# A Nanobody Against a Cupin, Residue by Residue

Our target was a cupin from Streptomycetaceae. The site combined short stretches of strand with the loops around them, including one near the start of the chain and a proline-rich tail. Our binder was a nanobody of 124 residues.

Here is the target sequence: MNAVDIRSTAAGLPHAWHSLPLGQVGKATVKVLRMDGRPMATETHDTPEALMVIDGTLHLRADDIEVDVHAGQMYLVEAGIAHAVRPGSHGTLVIVDIGGHPPTRPETTTGHPEHSCAP

And here is the starting binder: QVQLVETGGGLVQPGGSLRLSCAASGFTFSNYSMGWARQVPGKGLEWVSYIFLNGFSFYQSSVKGRFTISRDNAKSTVYLQMNSLKPEDTAVYYCARAGPYHMFFGSTEAFAYWGQGTQVTVSS

The two are predicted to dock like this:
């Protein structure tokens, strides 16, 4: 079985910030994406996630704390911690999380597609 | 314009099978993750399955082992093979496409475009 070239896989993705699963370990999914400088809106999840920078720098905000995660570093976002991506983040990011879980907030039950996260 | 058209729904007896298809147009199909969600009568919208552009797939626990999602990039089509159907699988099934940002959200929050739905009824 061949080793995955993480950086070349990320570079070949059609969209920045669009993750691609590389594999699973138990319930955890290992994903890769490329960062292109765009900020990402604040999120909160009910499961923790590890953010590992392969090259470049992730400019993260976790709660009210700004953190730069450099190549070779990892940051563990605990469940329930609000986090966002600040402008200028670039390079290759690996995410380990429990993917495919439903949203942690009940915003999808209004009975109208135009009111929900759909369309 | 992004269009997603579901087909393959219908009436089936418990234990039966159906295969749903979703024909996609208006975007580069191979560049996006795709999925299925369902609206169960009396309940909200829930995700069912999704498939990433490399074919990696996830399933809601209630359907895992019974449903199989697949995609054919050459035909711009995503499929849901539903086996061992139960009455609780009765729902309107929607095809969905991920938005361009698919980093930190669960699968239903990641979807930006939806089809019109196809009815699946499991009844004796």
């Amino acid at each position: 079985m061949n080793a995955v070239d993480i950086r070349s896989t990320a570079a070949g993705l059609p969209h920045a910030w669009h993750s691609l699963p590389l594999g699973q370990v138990g319930k955890a999914t290992v994903k890769v994406l490329r960062m292109d400088g765009r900020p990402m809106a604040t999120e909160t999840h009910d499961t923790p996630e590890a953010l590992m920078v392969i090259d470049g720098t992730l400019h993260l905000r976790a709660d009210d704390i700004e953190v730069d995660v450099h190549a070779g570093q990892m940051y563990l976002v605990e469940a329930g911690i609000a986090h966002a991506v600040r402008p200028g983040s670039h390079g290759t990011l690996v995410i380990v999380d429990i993917g495919g879980h439903p949203p942690t907030r009940p915003e999808t039950t209004t009975g109208h597609p135009e009111h929900s996260c759909a369309p | 314009q992004v269009q997603l058209v579901e087909t393959g729904g219908g009436l089936v007896q418990p234990g039966g099978s159906l295969r749903l298809s979703c024909a996609a147009s208006g975007f580069t199909f191979s560049n996006y993750s795709m999925g299925w969600a369902r609206q169960v009568p009396g309940k909200g919208l829930e995700w069912v399955s999704y498939i990433f552009l490399n074919g990696f797939s996830f399933y809601q626990s209630s359907v895992k082992g019974r449903f199989t999602i697949s995609r054919d990039n050459a035909k711009s089509t995503v499929y849901l093979q539903m086996n061992s159907l139960k009455p609780e699988d009765t729902a309107v099934y929607y095809c969905a496409r991920a938005g361009p940002y698919h980093m930190f959200f669960g699968s239903t929050e990641a979807f930006a475009y939806w089809g019109q739905g196809t009815q699946v009824t499991v009844s004796s």

Keep in mind that every structure and every change in binding was computed by a predictive model, not measured. Each candidate was made from the best design so far and compared with it. Substitutions always belong to the binder, and numbering runs sequentially along each chain, with no antibody scheme.

## CDR2 and the strand around target Pro21

Let's begin with p.Asn54Val and its consequence: predicted binding worsened. Binder Asn54 had rested against target Leu20 and hydrogen-bonded to the backbone of target Pro21. With valine, the binder could not be placed reliably. A valine side chain cannot make that bond, which plausibly explains the loss, and asparagine stayed.

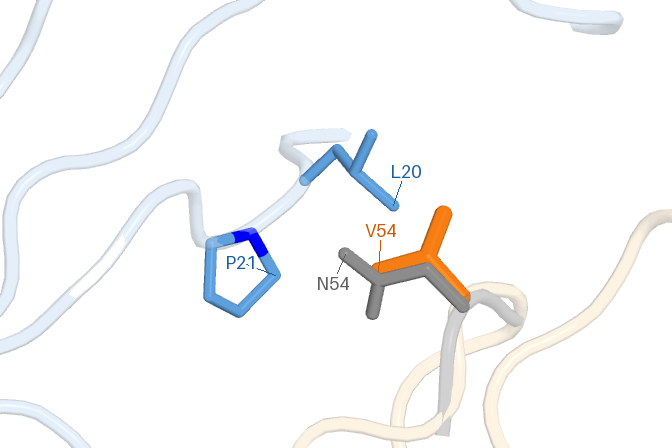
Here p.Asn54Val is laid onto the earlier pose, with the old side chain gray, the new one orange, and target Leu20 and Pro21 blue. These views use one predicted model apiece and draw its polar contacts as dashes; the discussion ignores those that don't recur across predictions.

Honestly, the p.Phe56Trp candidate looked like a wash in the prediction. The pose shifted, but tryptophan covered target Pro21, Gly23 and Gln24 just as phenylalanine had. Apparently either ring system suited this patch, and the larger one added little. Phenylalanine was retained.

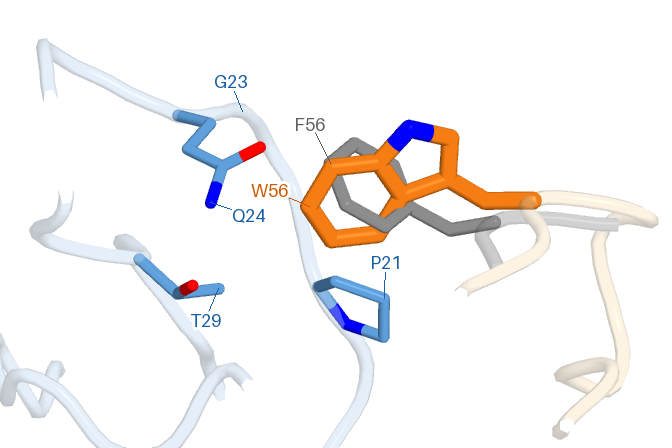
This view shows p.Phe56Trp beside target Pro21, Gly23, Gln24 and Thr29.

## CDR1 and target His18

According to the prediction, p.Ser33Asp made the binder better at holding the target. Serine had no consistent partner, whereas aspartate touched target His18 and hydrogen-bonded to it. A carboxylate readily accepts a hydrogen bond from histidine, so that pairing probably helped. The pose also shifted: binder Pro100 and Tyr113 met target His15 and Pro119, respectively, while binder Trp47 and Phe104 left target Pro102 and Val85. This became the best design so far.

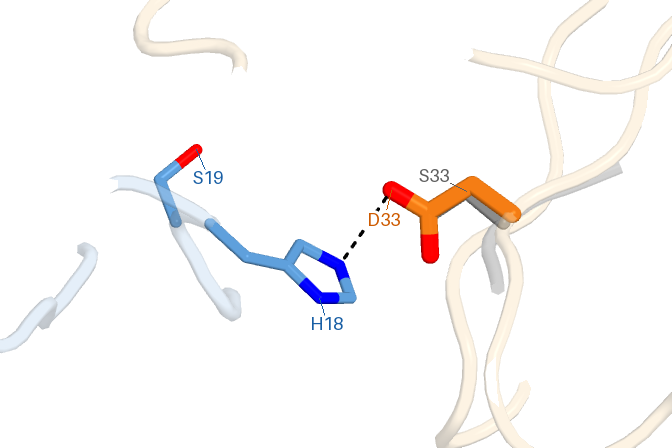
Here we see p.Ser33Asp with target His18 and Ser19.

## CDR3 and binder position 53

The predicted affinity of p.Leu53Phe + p.Tyr101Ser + p.Ser107Thr, set against the best design so far, came out far behind. Binder Leu53 had touched target Pro14 and His18, binder Tyr101 had spanned target His15, Ala16, Trp17 and Arg38, and binder Ser107 had met target Pro102. No dependable pose remained. Removing the broad tyrosine ring is a tempting explanation, but it was never tested alone. All three substitutions were dropped.

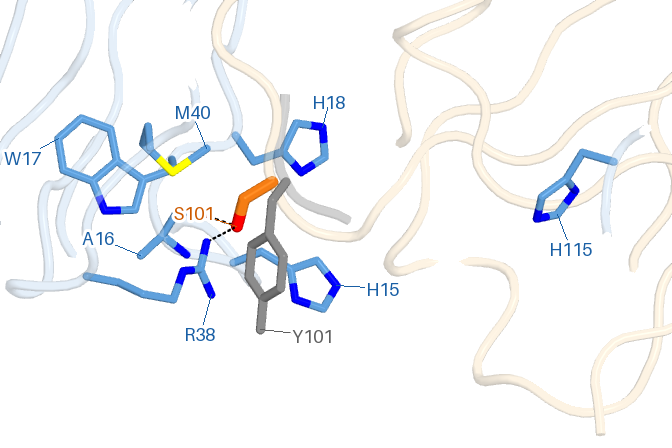
The p.Tyr101Ser substitution appears among target His15, Ala16, Trp17 and Arg38.

After p.Leu53Asp + p.Phe105Arg + p.Gly106Ala, the computed affinity was far lower, and the candidate was set aside. Beforehand, binder Phe105 lay against target Gly99 and Gly100, and binder Gly106 grazed target Gly100 and Pro102. Afterwards, the binder's placement was uncertain. Putting charges in place of two hydrophobic contact residues may have been costly, as may restricting a flexible glycine.

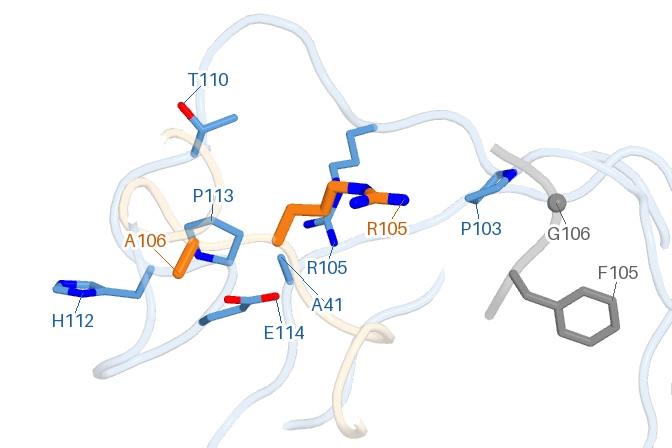
Here p.Phe105Arg + p.Gly106Ala is laid onto the earlier pose, with target Ala41, Pro103, Arg105 and His112.

Next came p.Leu53Phe + p.His102Ser + p.Gly106Leu, and modelled binding worsened sharply. Binder His102 had leaned on target His18 and made backbone-to-backbone hydrogen bonds with target Trp17 and Ser19. Serine could in principle preserve those bonds, so added bulk at position 53 or 106 is also a suspect. With no trustworthy pose, we could not tell, and nothing was carried forward.

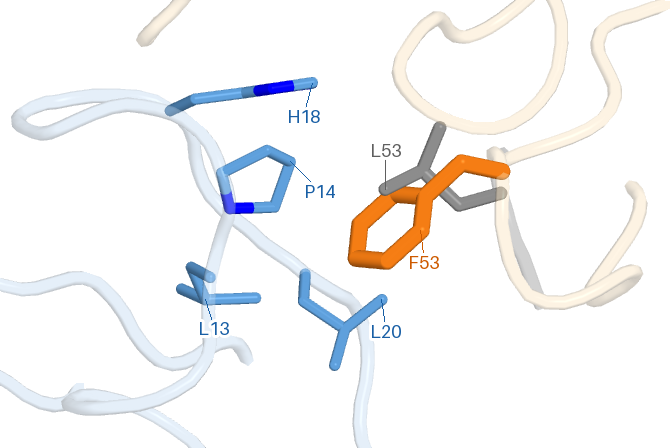
This view shows p.Leu53Phe with target Leu13, Pro14, His18 and Leu20.

## The target's histidines and glutamates

The p.Phe104Tyr candidate, frankly, looked like a draw for predicted binding. The ring kept its contacts with target Glu43 and His45 and exchanged target Pro103 for Glu49, adding hydrogen bonds to His45 and Glu49. Why no gain? Perhaps those bonds only repaid the cost of taking the hydroxyl out of water. The best design so far stood.

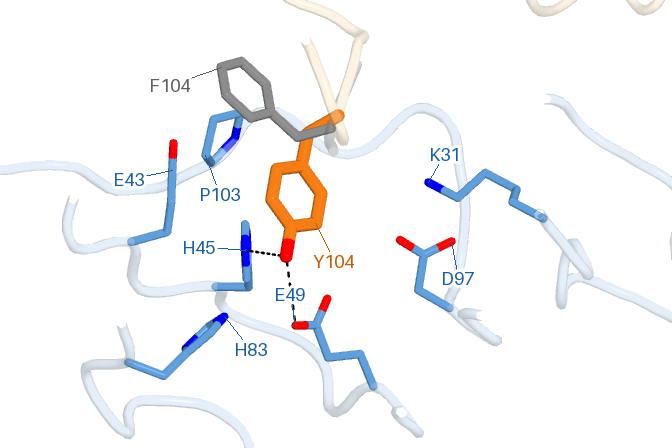
Here p.Phe104Tyr appears with target Glu43, His45, Glu49 and Pro103.

The prediction had p.Asp33His making the binder worse at holding the target. Histidine gave up target His18 and bonded to the backbone of target Ser19 instead. In the shifted pose, binder Trp47 reached target His101 and Pro102, but binder Pro100 and Tyr113 lost the contacts that had arrived with aspartate. The smaller, acidic residue seemed the better partner for His18, and it stayed.

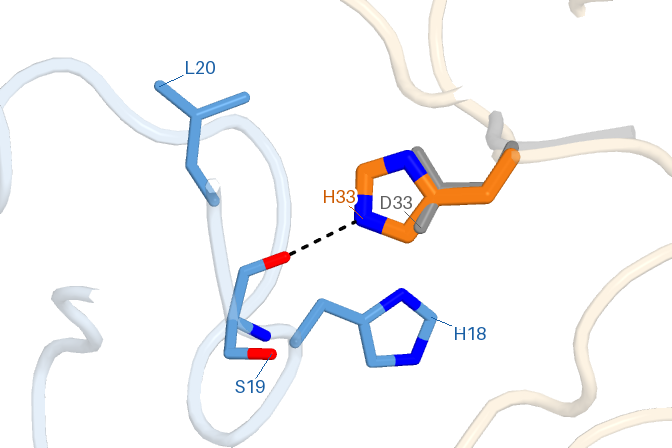
We see p.Asp33His beside target His18, Ser19 and Leu20.

For p.Met103Phe, the modelled affinity came out about even with the best design so far. Flexible methionine had nestled against target Trp17 and Leu33, whereas phenylalanine met target Glu43. As the pose moved, binder Trp47 gained target Pro102 and binder Tyr113 lost target Pro119. The contacts did not explain why this exchange cost so little. Methionine remained.

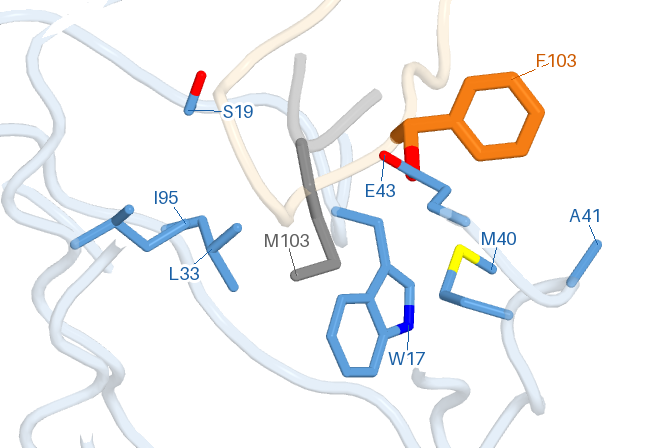
This close-up shows p.Met103Phe with target Trp17, Leu33, Met40 and Glu43.

## The CDR1 and CDR2 face

After p.Phe56Asn, the expected affinity was much lower. The ring that had covered target Pro21, Gly23 and Gln24 was gone, and no convincing pose emerged. Recall that tryptophan was tolerated here. Together, these candidates suggested that the patch needed a broad, largely nonpolar face, which asparagine lacks. Phenylalanine stayed.

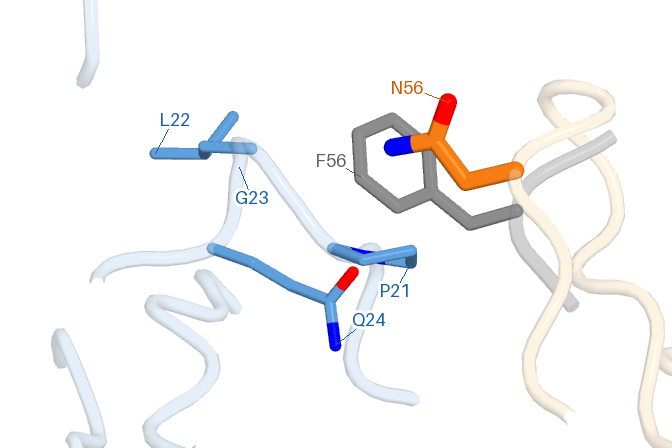
Here p.Phe56Asn appears with target Pro21, Leu22, Gly23 and Gln24.

Now take p.Asn31Trp + p.Asp33Tyr + p.Phe56Ser: predicted binding fell steeply. Binder Asn31 had touched target Pro14, and binder Asp33 had bonded to target His18. Both became bulky aromatics, and the binder could no longer be positioned with confidence. Losing the ring at 56 might have sufficed, judging by the previous candidate, but the effects could not be separated. None was kept.

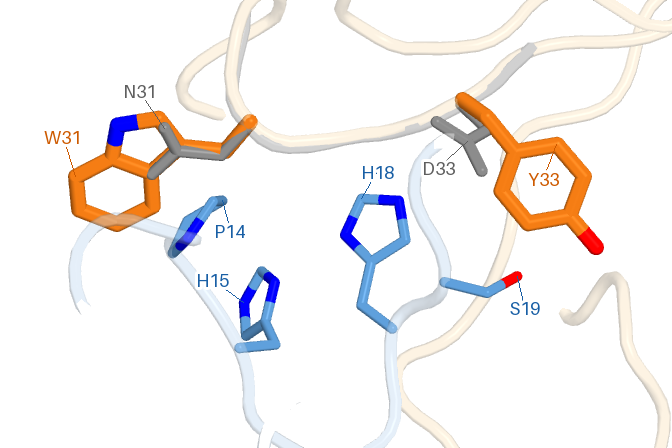
Here p.Asn31Trp + p.Asp33Tyr is laid onto the earlier pose, with target Pro14, His15, His18 and Ser19.

## Along CDR3

Honestly, p.Ser107Thr looked like neither progress nor a setback in the prediction. Serine had sat against target Pro102, while threonine only brushed target His45, and binder Trp47 picked up Pro102 in the shifted pose. The position seemed to tolerate an extra methyl group without benefiting, and serine was retained.

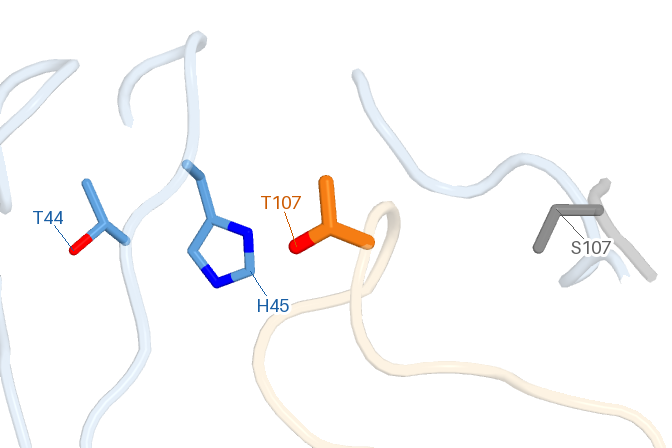
For p.Ser107Thr, the old binder is laid onto the new pose, with target Thr44 and His45.

According to the prediction, p.Pro100Glu + p.His102Val + p.Phe104Tyr gave the binder a better hold on the target. Position 100 still met target His15. Valine kept the backbone bonds to target Trp17 and Ser19 but let go of His18, and tyrosine added a hydrogen bond to target Glu49. The pose shifted, bringing binder Phe56 against target Leu22.

Valine favors an extended backbone, which might have supported the pairing. Still, only the tyrosine had been tried alone, with little effect, so no single substitution earned the credit. All three were carried forward.

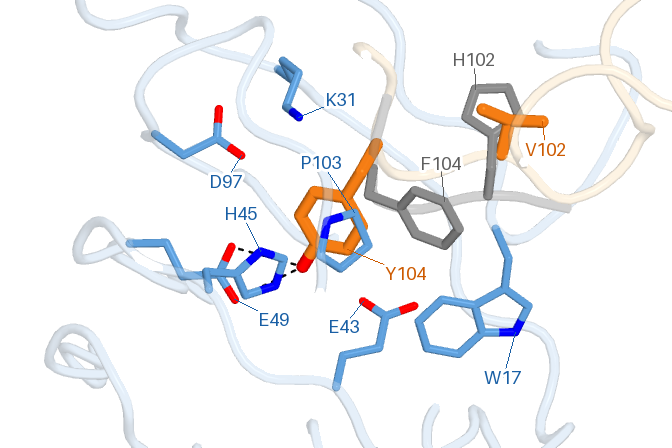
This view shows p.His102Val + p.Phe104Tyr with target Trp17, Glu43, His45 and Glu49.

## Across the binding loops

Set against that design, the computed affinity of p.Phe52Trp + p.Phe58Lys + p.Glu100Pro came out ahead. At 52, tryptophan kept target Pro21 but lost Leu20. At 58, lysine left target Pro21 and Gln24 and merely skimmed Thr29 and Ile98. The restored proline still touched target His15.

As the pose moved, binder Trp47 gained target His101 and Pro102, and binder Phe105 traded target Gly99 for Pro102. Binder Phe56 and Tyr104 lost target Leu22 and Pro103, respectively. A better fit to the tail may have helped, although these mixed changes offered no clear explanation. This became the best design so far.

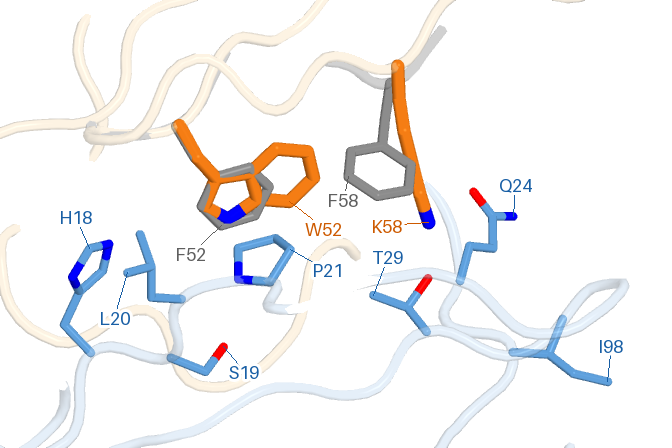
Here p.Phe52Trp + p.Phe58Lys appears with target Leu20, Pro21, Gln24, Thr29 and Ile98.

After p.Tyr32Ser + p.Asp33Asn + p.Ser107Gly, the predicted affinity was about the same. Binder positions 32 and 33 lost target His15 and His18 without finding stable replacements, and the faint contact at 107 moved from target Pro103 to Ser19. The lost contacts would have suggested a decline, but the pose was different, so the aspartate's value may have depended on its setting. These substitutions were not adopted.

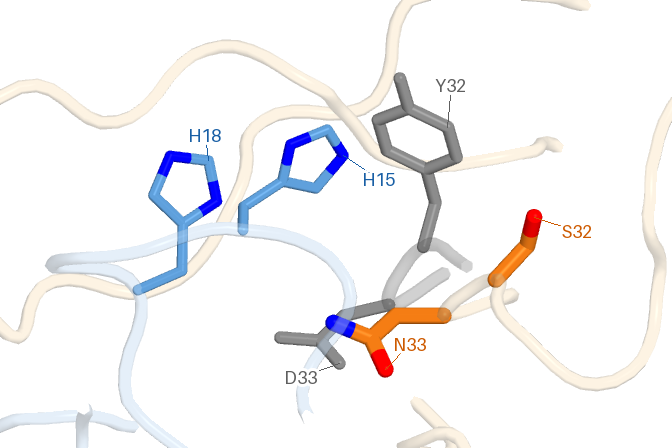
We see p.Tyr32Ser + p.Asp33Asn with target His15 and His18.

## The whole interface

The best design overall carried p.Ser33Asp + p.Phe52Trp + p.Phe58Lys + p.His102Val + p.Phe104Tyr. Its predicted binding ranked far above that of the start, with moderate confidence in the modelled interface.

Here is its sequence: QVQLVETGGGLVQPGGSLRLSCAASGFTFSNYDMGWARQVPGKGLEWVSYIWLNGFSKYQSSVKGRFTISRDNAKSTVYLQMNSLKPEDTAVYYCARAGPYVMYFGSTEAFAYWGQGTQVTVSS

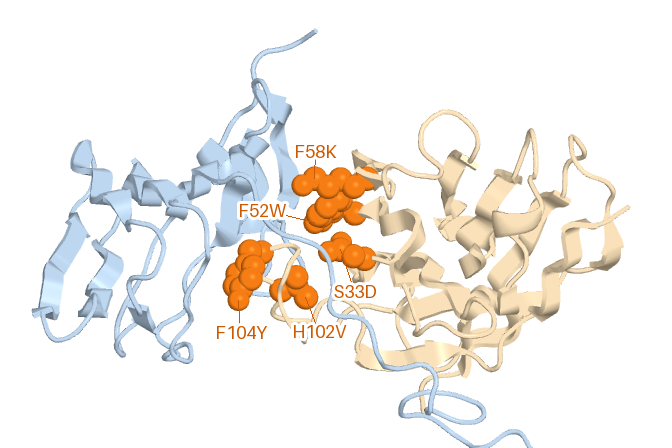
The whole complex shows the target in pale blue and the binder in pale orange, with side chains that differ from the start as orange spheres.

So what did this target want? In CDR2, the predictions favored an aromatic ring at 56 over target Pro21, an asparagine at 54 bonding to that proline's backbone, and leucine at 53, although its replacements came only in combinations. Position 52 was aromatic throughout. In CDR1, they favored aspartate at 33 facing target His18, though asparagine was tolerated in one combination.

In CDR3, the favored design paired the backbone of binder Val102 with target Ser19, set binder Tyr101 and Met103 against target Trp17, and placed a ring at 104 beside target Glu43 and His45. Binder Phe105, Phe111 and framework Trp47 gathered around target Pro102, while other framework residues met the tail farther along.

The predictions argued against valine at 54, histidine at 33, small polar residues at 56, and the combinations that replaced binder Leu53 while altering CDR3. And remember that a larger ring or an extra hydrogen bond did not, by itself, guarantee better predicted binding.